Q: How does an antibody grip a surface where acidic and basic side chains, which prefer water, lie beside small greasy patches and exposed backbone? That is the problem at this site on a phage tail assembly protein from Acidaminococcus.

The target: MAKKELDTVQNSAAEVEENVVVLHKPLADGTDKLVLDFERINGRTLISCEKQARKLDPAITVLALSQVYQALVAGAATNLKYDEVLNLSGKDFTALCLKAQGFLLQ

The starting antibody Fv: VH: EVQLVESGGGLVQPGGSLRLSCAASGFDIKDVYIHWVRQAPGKGLEWVARIEPEDGDTRYADSVKGRFTISADTSKNTAYLQMNSLRAEDTAVYYCAKSSVRQPSYGLSVWGQGTLVTVSS VL: DIQMTQSPSSLSASVGDRVTITCRASQDISYGSRKALAWYQQKPGKAPKLLIYWASILQSGVPSRFSGSGSGTDFTLTISSLQPEDFATYYCQQDYSTPWTFGQGTKVEIK

A model of the two together, with the target as the first chain:
Amino acid sequence: MAKKELDTVQNSAAEVEENVVVLHKPLADGTDKLVLDFERINGRTLISCEKQARKLDPAITVLALSQVYQALVAGAATNLKYDEVLNLSGKDFTALCLKAQGFLLQ
Amino acid sequence: EVQLVESGGGLVQPGGSLRLSCAASGFDIKDVYIHWVRQAPGKGLEWVARIEPEDGDTRYADSVKGRFTISADTSKNTAYLQMNSLRAEDTAVYYCAKSSVRQPSYGLSVWGQGTLVTVSS
Amino acid sequence: DIQMTQSPSSLSASVGDRVTITCRASQDISYGSRKALAWYQQKPGKAPKLLIYWASILQSGVPSRFSGSGSGTDFTLTISSLQPEDFATYYCQQDYSTPWTFGQGTKVEIK
């Protein structure tokens, strides 16, 4: 494994606390980490996200595994709108969705 | 590279006025809060003011309220601190700094080099 | 206004020492999991540099020997093994509510 690849993986792992995503591409304001504040997510928020997710994808069967739902929940936890979550790099989008999935399935 | 550069410091008499500039490069100031933080010689840090350039929202420390005005010109990517009715206790190095608008409590992530304001007779 | 009190005001230490600096807020500065506490390092003649935000999240480019902890009103900055470049003044800061306020600073000096 090249040193740069190992350093990138180790830096991501070192920065991945339970609820932190290190962005591969920073936000416009220079933010390079997103903290998912799941302690602020309550049942009202989860139900609101579900209503939006089912409008966006009526075919959802398992809510907690829907990336649309995961992105909406991650957006609520990071103070990002759904469209802003969708505009993240593919790697960053996936990392955010995985954090939301972990929260939803705990 | 992301950078903030202060200018406009100098020597001024008590009761005088001075305008500081904070020029940003590598990012758009409409996306951030811009702050002024000062440090009197040999002393600690004191937050002075902040602006959200997108909507013009401003906040001030009590020590400068009514005398200082923070402003921003997004077309020039520059923030300003107009300092009026200057006092000897305003003598300090003035730093500008930025923080995230959307991500609360991410700290002052980028600082300029500072500009010295000396208020003396 | 929220007052921030650092302890100690200064300390002397040797390269390799474990250094601990504390910061106390005059009221709780948490909201959800957000801890509105940042740590800065300042060397003479230089601007402050952000080390830690959210009490414990390391700013990118900051060495892993720096760590932060705490919640509510009591917070700690730890340098696990002091290096020559770490002799500086350290400030805590709350950004829970305006006016934002800094601690008085802790000067870390070579023994």
């Amino acid at each position: 494994m090249a040193k740069k690849e190992l350093d990138t993986v180790q830096n991501s792992a070192a920065e991945v606390e339970e609820n932190v995503v290190v962005l591969h591409k920073p936000l416009a304001d220079g933010t390079d980490k997103l903290v998912l504040d799941f302690e602020r997510i309550n049942g009202r928020t989860l139900i609101s996200c579900e209503k939006q997710a089912r409008k966006l994808d009526p075919a959802i069967t398992v809510l907690a595994l829907s990336q649309v739902y995961q992105a909406l929940v991650a957006g609520a936890a990071t103070n990002l709108k759904y469209d802003e979550v969708l505009n993240l790099s593919g790697k960053d989008f996936t990392a955010l969705c995985l954090k939301a999935q972990g929260f939803l399935l705990q | 590279e992301v950078q903030l550069v202060e200018s406009g410091g100098g020597l001024v008499q008590p009761g005088g006025s001075l305008r500081l500039s904070c020029a940003a490069s590598g990012f758009d100031i409409k996306d951030v809060y811009i702050h002024w933080v000062r440090q009197a010689p040999g002393k600690g840090l004191e937050w002075v003011a902040r602006i959200e350039p997108e909507d013009g929202d401003t906040r001030y420390a009590d020590s400068v309220k009514g005398r200082f005005t923070i402003s921003a010109d997004t077309s020039k990517n520059t923030a300003y601190l107009q300092m009026n009715s200057l006092r000897a206790e305003d003598t300090a190095v003035y730093y500008c700094a930025k923080s995230s608008v959307r991500q609360p409590s991410y700290g002052l992530s980028v600082w300029g080099q500072g500009t010295l304001v000396t208020v003396s007779s | 206004d929220i007052q921030m009190t650092q302890s100690p005001s200064s300390l002397s230490a040797s390269v390799g020492d474990r250094v601990t600096i504390t910061c106390r807020a005059s009221q709780d500065i948490s909201y959800g999991s957000r801890k509105a506490l940042a740590w800065y390092q300042q060397k003479p003649g230089k601007a402050p540099k952000l080390l830690i935000y959210w009490a414990s999240i390391l700013q990118s480019g900051v060495p892993s020997r720096f760590s932060g902890s705490g919640s509510g009103t009591d917070f700690t900055l730890t340098i696990s093994s002091l290096q020559p470049e770490d002799f500086a003044t350290y400030y805590c800061q709350q950004d829970y509510s305006t006016p934002w306020t800094f601690g008085q600073g802790t000067k870390v000096e070579i023994k």

A: It has to repay the cost of displacing water with close packing and well-placed polar partners. All structures and binding effects here are computed, and none is measured. Numbering runs sequentially along each chain, and binder residues are marked heavy or light.

Q: The first trial is light I57F, in CDR-L2, where isoleucine grazes target V20, K33 and V35. Is it likely to strengthen binding?

A: No, it probably weakens it greatly. No reliable pose emerges; the rigid ring may be too bulky here.

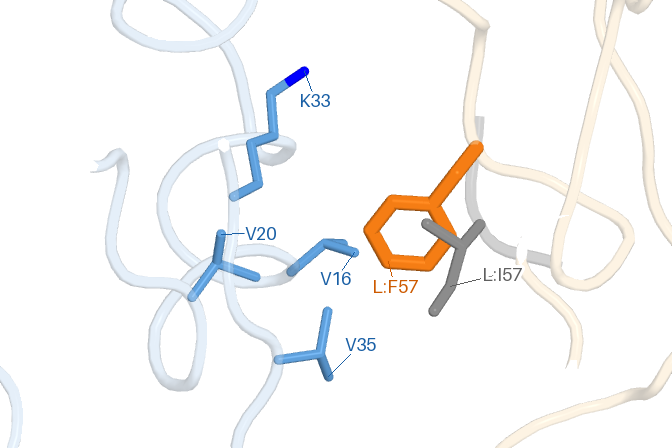
Light I57F near target V16, V20, K33 and V35, with the old side chain gray, the new orange and the target blue. Each close-up shows one of several predicted models, with close polar atoms joined by dashes; the description keeps to bonds found in a majority of the models.

Q: Heavy D31 in CDR-H1 rests against target D29, and heavy S100 in CDR-H3 hydrogen-bonds to it. Is heavy D31Y with S100H enhancing, neutral or detrimental?

A: Strongly detrimental, by prediction, with no dependable pose. Two larger residues may crowd that loop, but their effects are not separated.

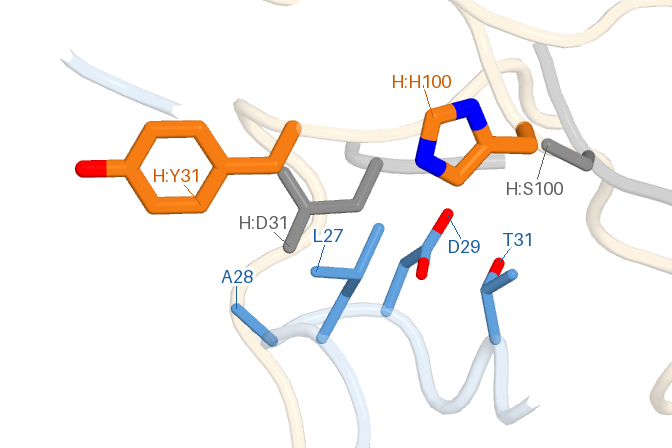
Heavy D31Y and S100H near target A28, D29 and T31.

Q: Heavy Y106 in CDR-H3 lies against target T31, K33 and V35, hydrogen-bonding to the backbone of the last two. Weaker or stronger with heavy Y106K?

A: Much weaker in the model, which cannot place the binder confidently. Lysine presumably loses the ring's packing while bringing positive charge near target K33.

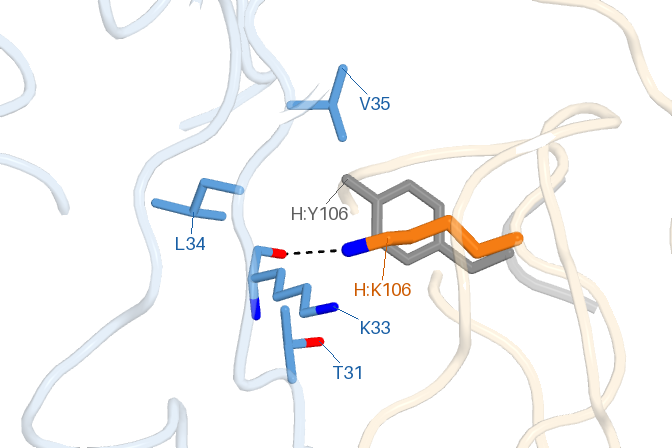
Heavy Y106K near target T31, K33 and V35.

Q: Light G32 in CDR-L1 brushes target D37, E39 and R40. Does light G32L enhance predicted affinity?

A: No, it is sharply diminished, and the pose is uncertain. A greasy side chain probably suits this charged patch poorly.

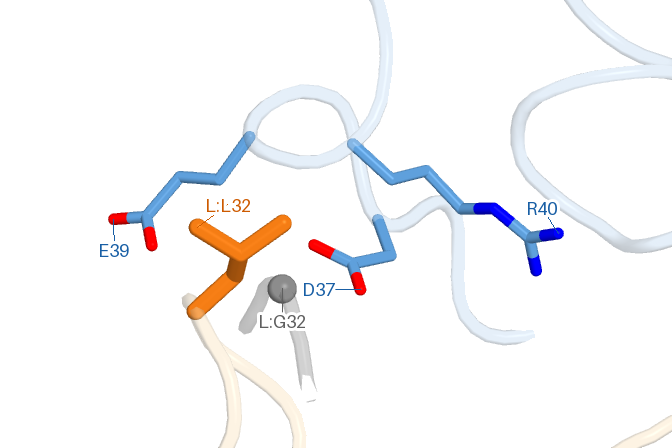
Light G32L near target D37, E39 and R40.

Q: Heavy D31 contacts target D29, and light Y31 in CDR-L1 leans on target R40. Which way does binding move with heavy D31Y plus light Y31E?

A: Upward, as modelled, and both changes enter the working design. Heavy Y31 packs against target A28 and D29, light E31 just reaches target D37, and heavy Y106 stops packing on target K33. Removing an acid from beside target D29 may help, though neither change is isolated. The result also casts suspicion on heavy S100H in the earlier pair.

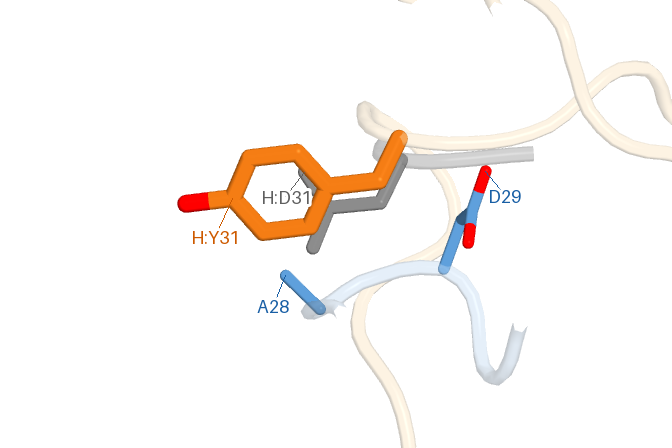
Heavy D31Y near target A28 and D29.

Q: Light G32 now skims target E39, and light S33 packs against it. Do light G32R and S33R together raise, lower or preserve binding?

A: They are predicted to lower it. Light R32 meets target E39 and R40, while light R33 contacts target D37 and forms a salt bridge with E39. However, heavy Q103 loses its packing on target L34, and heavy Y106 its bond to the target K33 backbone. The long arginines may shift the whole fit.

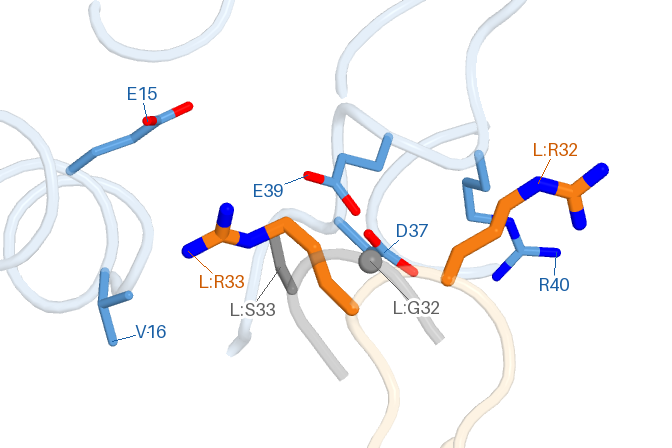
Light G32R and S33R near target D37, E39 and R40.

Q: Heavy R102 in CDR-H3 hydrogen-bonds with target N79 and forms a salt bridge with target E84. Heavy Y106 holds the target strand around V35. Is heavy R102M with Y106E likely to strengthen binding?

A: No, it probably weakens it severely. No trustworthy pose remains, plausibly because a charge pair and an aromatic contact vanish together.

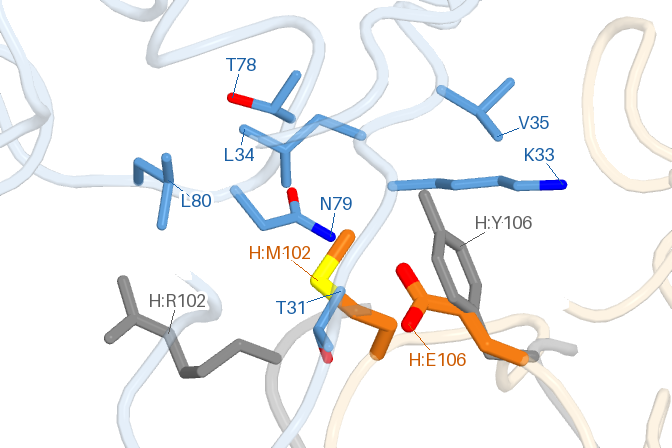
Heavy R102M and Y106E laid onto the earlier pose, near target V35 and N79.

Q: Light L58 in CDR-L2 bonds through its backbone to target K33, which heavy Y106 also holds. How would you classify heavy Y106D with light L58A?

A: As highly detrimental in the prediction, leaving the pose unresolved. Alanine keeps its backbone, so the lost tyrosine is the likelier cause.

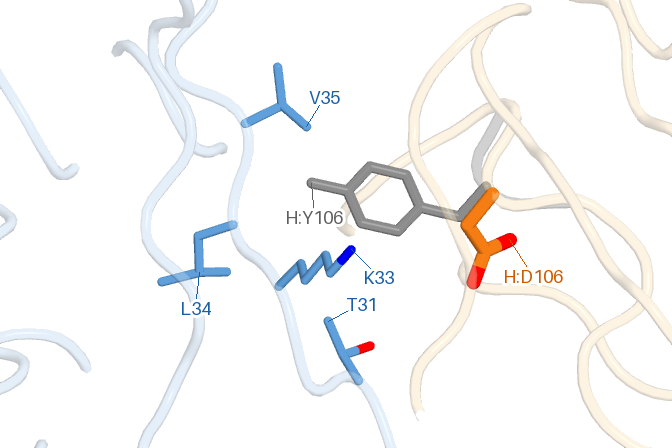
Heavy Y106D near target T31, K33 and V35.

Q: Weaker or stronger with heavy R102D alone, replacing the arginine that engages target N79 and E84?

A: Far weaker, the model suggests, with no convincing placement. Reversing the charge probably turns attraction to target E84 into repulsion.

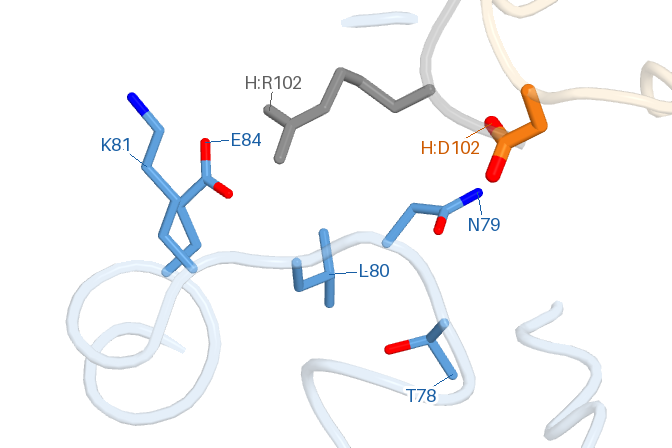
Heavy R102D laid onto the earlier pose, near target N79 and E84.

Q: Light S60 in CDR-L2 hydrogen-bonds to target D32. Does light S60D show enhanced affinity over the working design?

A: No, predicted affinity is greatly diminished. The two aspartates sit close and likely repel, and heavy Y106 loses its bond to the target K33 backbone.

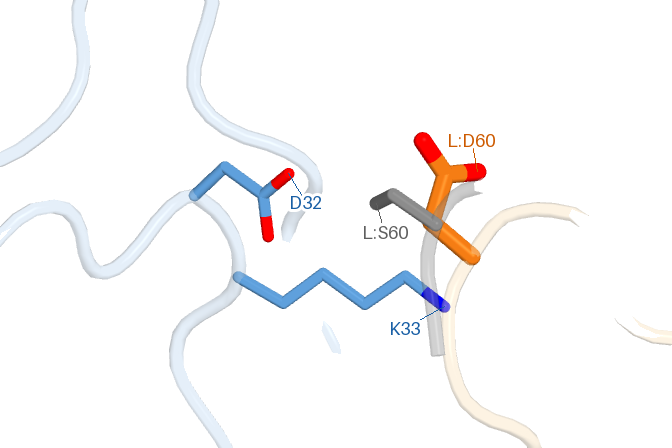
Light S60D near target D32 and K33.

Q: Heavy R102T with Y106S alters the contacts to target N79 and E84 and to the V35 strand. Which direction does binding move?

A: Steeply downward, as computed. Heavy T102 packs on target L27 and L80 and bonds to target D29, T31 and N79, while heavy S100 and V101 gain hydrogen bonds. But the salt bridge is gone, heavy S106 has no lasting contact, and light W54 leaves target D37. The new bonds apparently cannot compensate.

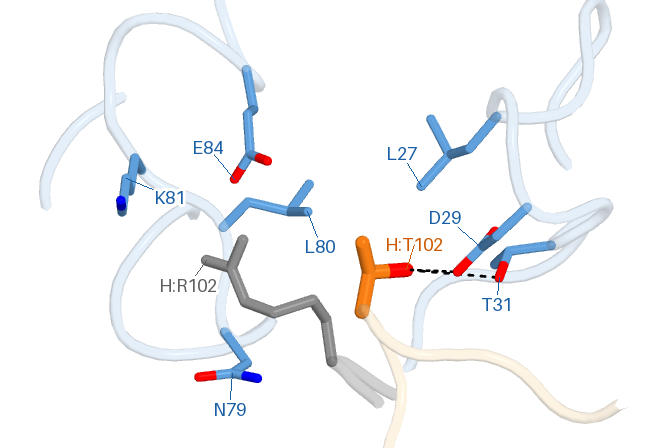
Heavy R102T near target L27, D29, T31, N79 and L80.

Q: Heavy Q103 packs against target L34 and bonds to the target T78 backbone, while heavy Y106 covers target T31 and V35. Consider heavy Q103G with Y106G: is binding raised, lowered or preserved?

A: Lowered drastically in the model, with no credible pose. Two glycines remove those side chains and probably loosen CDR-H3.

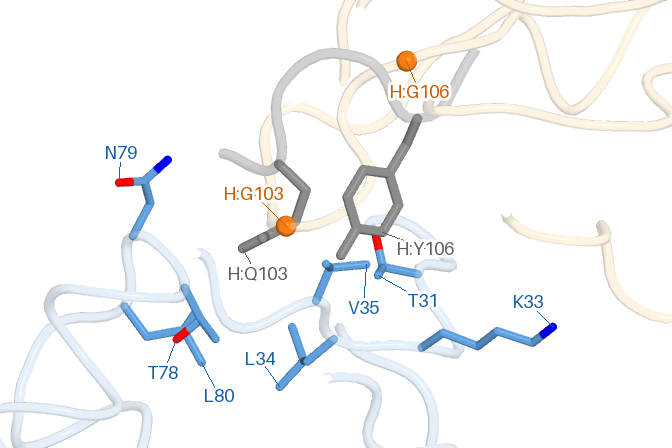
Heavy Q103G and Y106G laid onto the earlier pose, near target L34, V35 and T78.

Q: Light Y53, a framework residue, only grazes target K33. Is light Y53S likely to strengthen binding?

A: No, it probably weakens it considerably. Serine makes no stable target contact. Heavy Q103 gains a bond to the target V35 backbone, but heavy Y31, R102 and Y106 each lose an interaction. The ring may brace the surrounding loops.

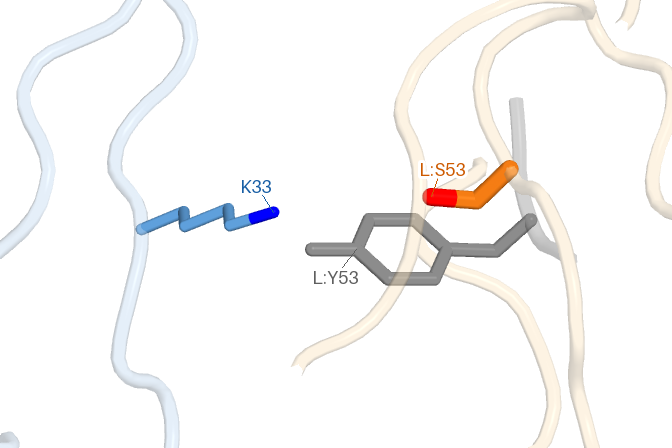
Light Y53S near target K33.

Q: At that same position beside target K33, is light Y53F enhancing, neutral or detrimental?

A: Enhancing, by prediction, so it joins the working design. Phenylalanine lightly touches target V35, and heavy Y106 again loses its bond to the target K33 backbone. These contacts do not explain the gain, but alongside the serine result they suggest that the ring matters and the hydroxyl is dispensable.

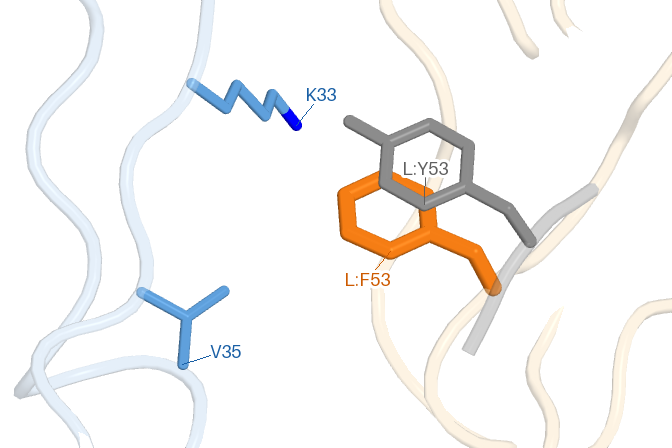
Light Y53F near target K33 and V35.

Q: Light I57 now packs against target V35. Weaker or stronger with light I57M?

A: Predicted to be much weaker, although methionine reaches both target V20 and V35. The contacts give no clear reason. Since phenylalanine also fared badly, isoleucine's compact, branched shape may matter.

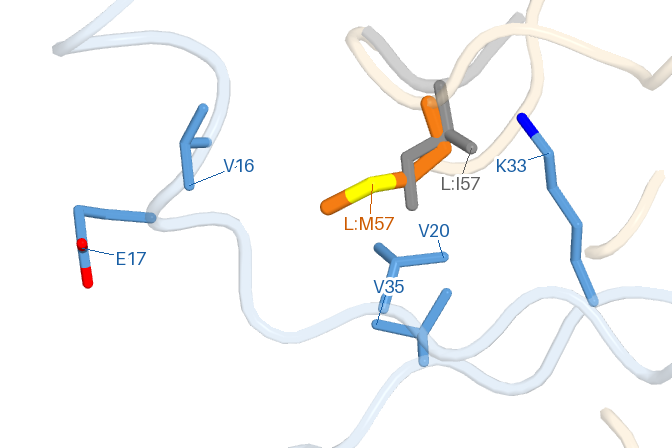
Light I57M near target V20 and V35.

Q: Light G32 brushes target E39, and the light L58 backbone bonds to target K33. Does light G32N with L58D enhance affinity?

A: Yes, modelled affinity is enhanced, and both are carried forward. Light N32 packs against target E39 and R40, and light D58 keeps the backbone bond. Light S33 gains a backbone bond to target D37, and light F53 settles against target K33. A small polar amide may suit the charged patch better than leucine or arginine, and aspartate may complement target K33, but the credit cannot be divided.

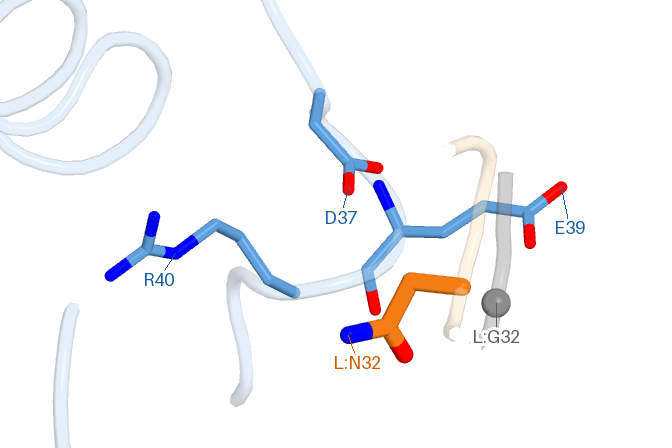
Light G32N near target D37, E39 and R40.

Q: Heavy S100 hydrogen-bonds to target D29, which heavy V101 skims. Which way does binding move with heavy S100G and V101N?

A: Downward, in the prediction. Both new residues make only slight contact with target D29. Losing the serine's hydrogen bond is a plausible cause, though it is not isolated.

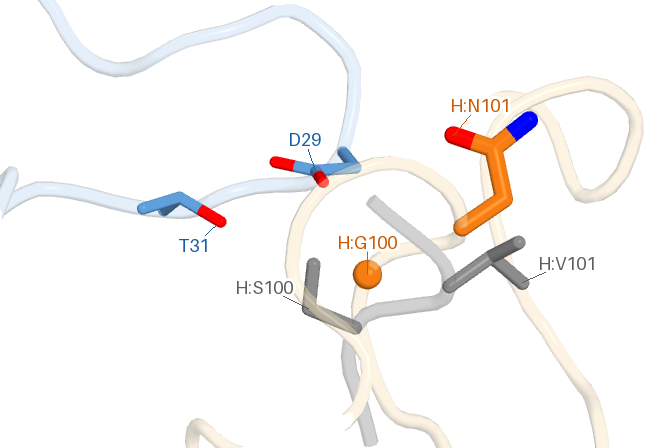
Heavy S100G and V101N near target D29 and T31.

Q: Which design is best overall?

A: The one with heavy D31Y and light Y31E, G32N, Y53F and L58D. It has a confidently modelled interface and is predicted to bind far better than the start.

Its sequence: VH: EVQLVESGGGLVQPGGSLRLSCAASGFDIKYVYIHWVRQAPGKGLEWVARIEPEDGDTRYADSVKGRFTISADTSKNTAYLQMNSLRAEDTAVYYCAKSSVRQPSYGLSVWGQGTLVTVSS VL: DIQMTQSPSSLSASVGDRVTITCRASQDISENSRKALAWYQQKPGKAPKLLIFWASIDQSGVPSRFSGSGSGTDFTLTISSLQPEDFATYYCQQDYSTPWTFGQGTKVEIK

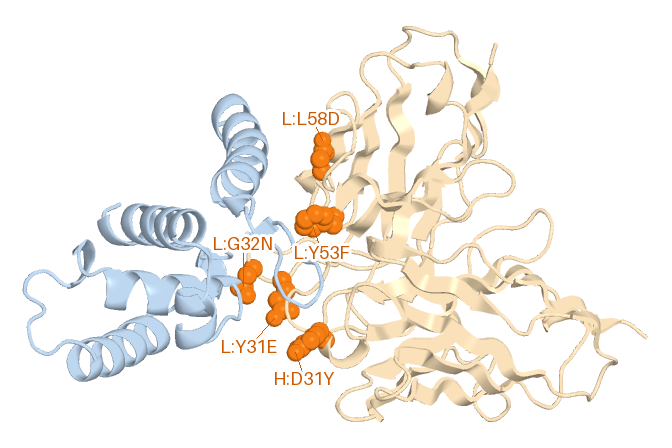
The final complex, with the target pale blue, the binder pale orange and the changed side chains as orange spheres.

Q: What does this target want from a binder?

A: The predictions favor a CDR-H3 with tyrosine at heavy 106 against target T31 and V35, and arginine at heavy 102 for target N79 and E84. Heavy Q103 holds target L34 and T78, while heavy Y31, V32, K98 and S100 surround target D29.

On the light chain, they favor phenylalanine at 53 and branched isoleucine at 57, with W54 also covering target V35 and the backbone at 58 bonding to target K33. Small, neutral polar residues at light 32, 33 and 60 suit the target's acidic edges.

They disfavor acids facing target D32 or E84, greasy or long side chains at light 32, and loss of the ring at heavy 106 or light 53. Extra contacts are not enough by themselves, especially when existing ones are lost.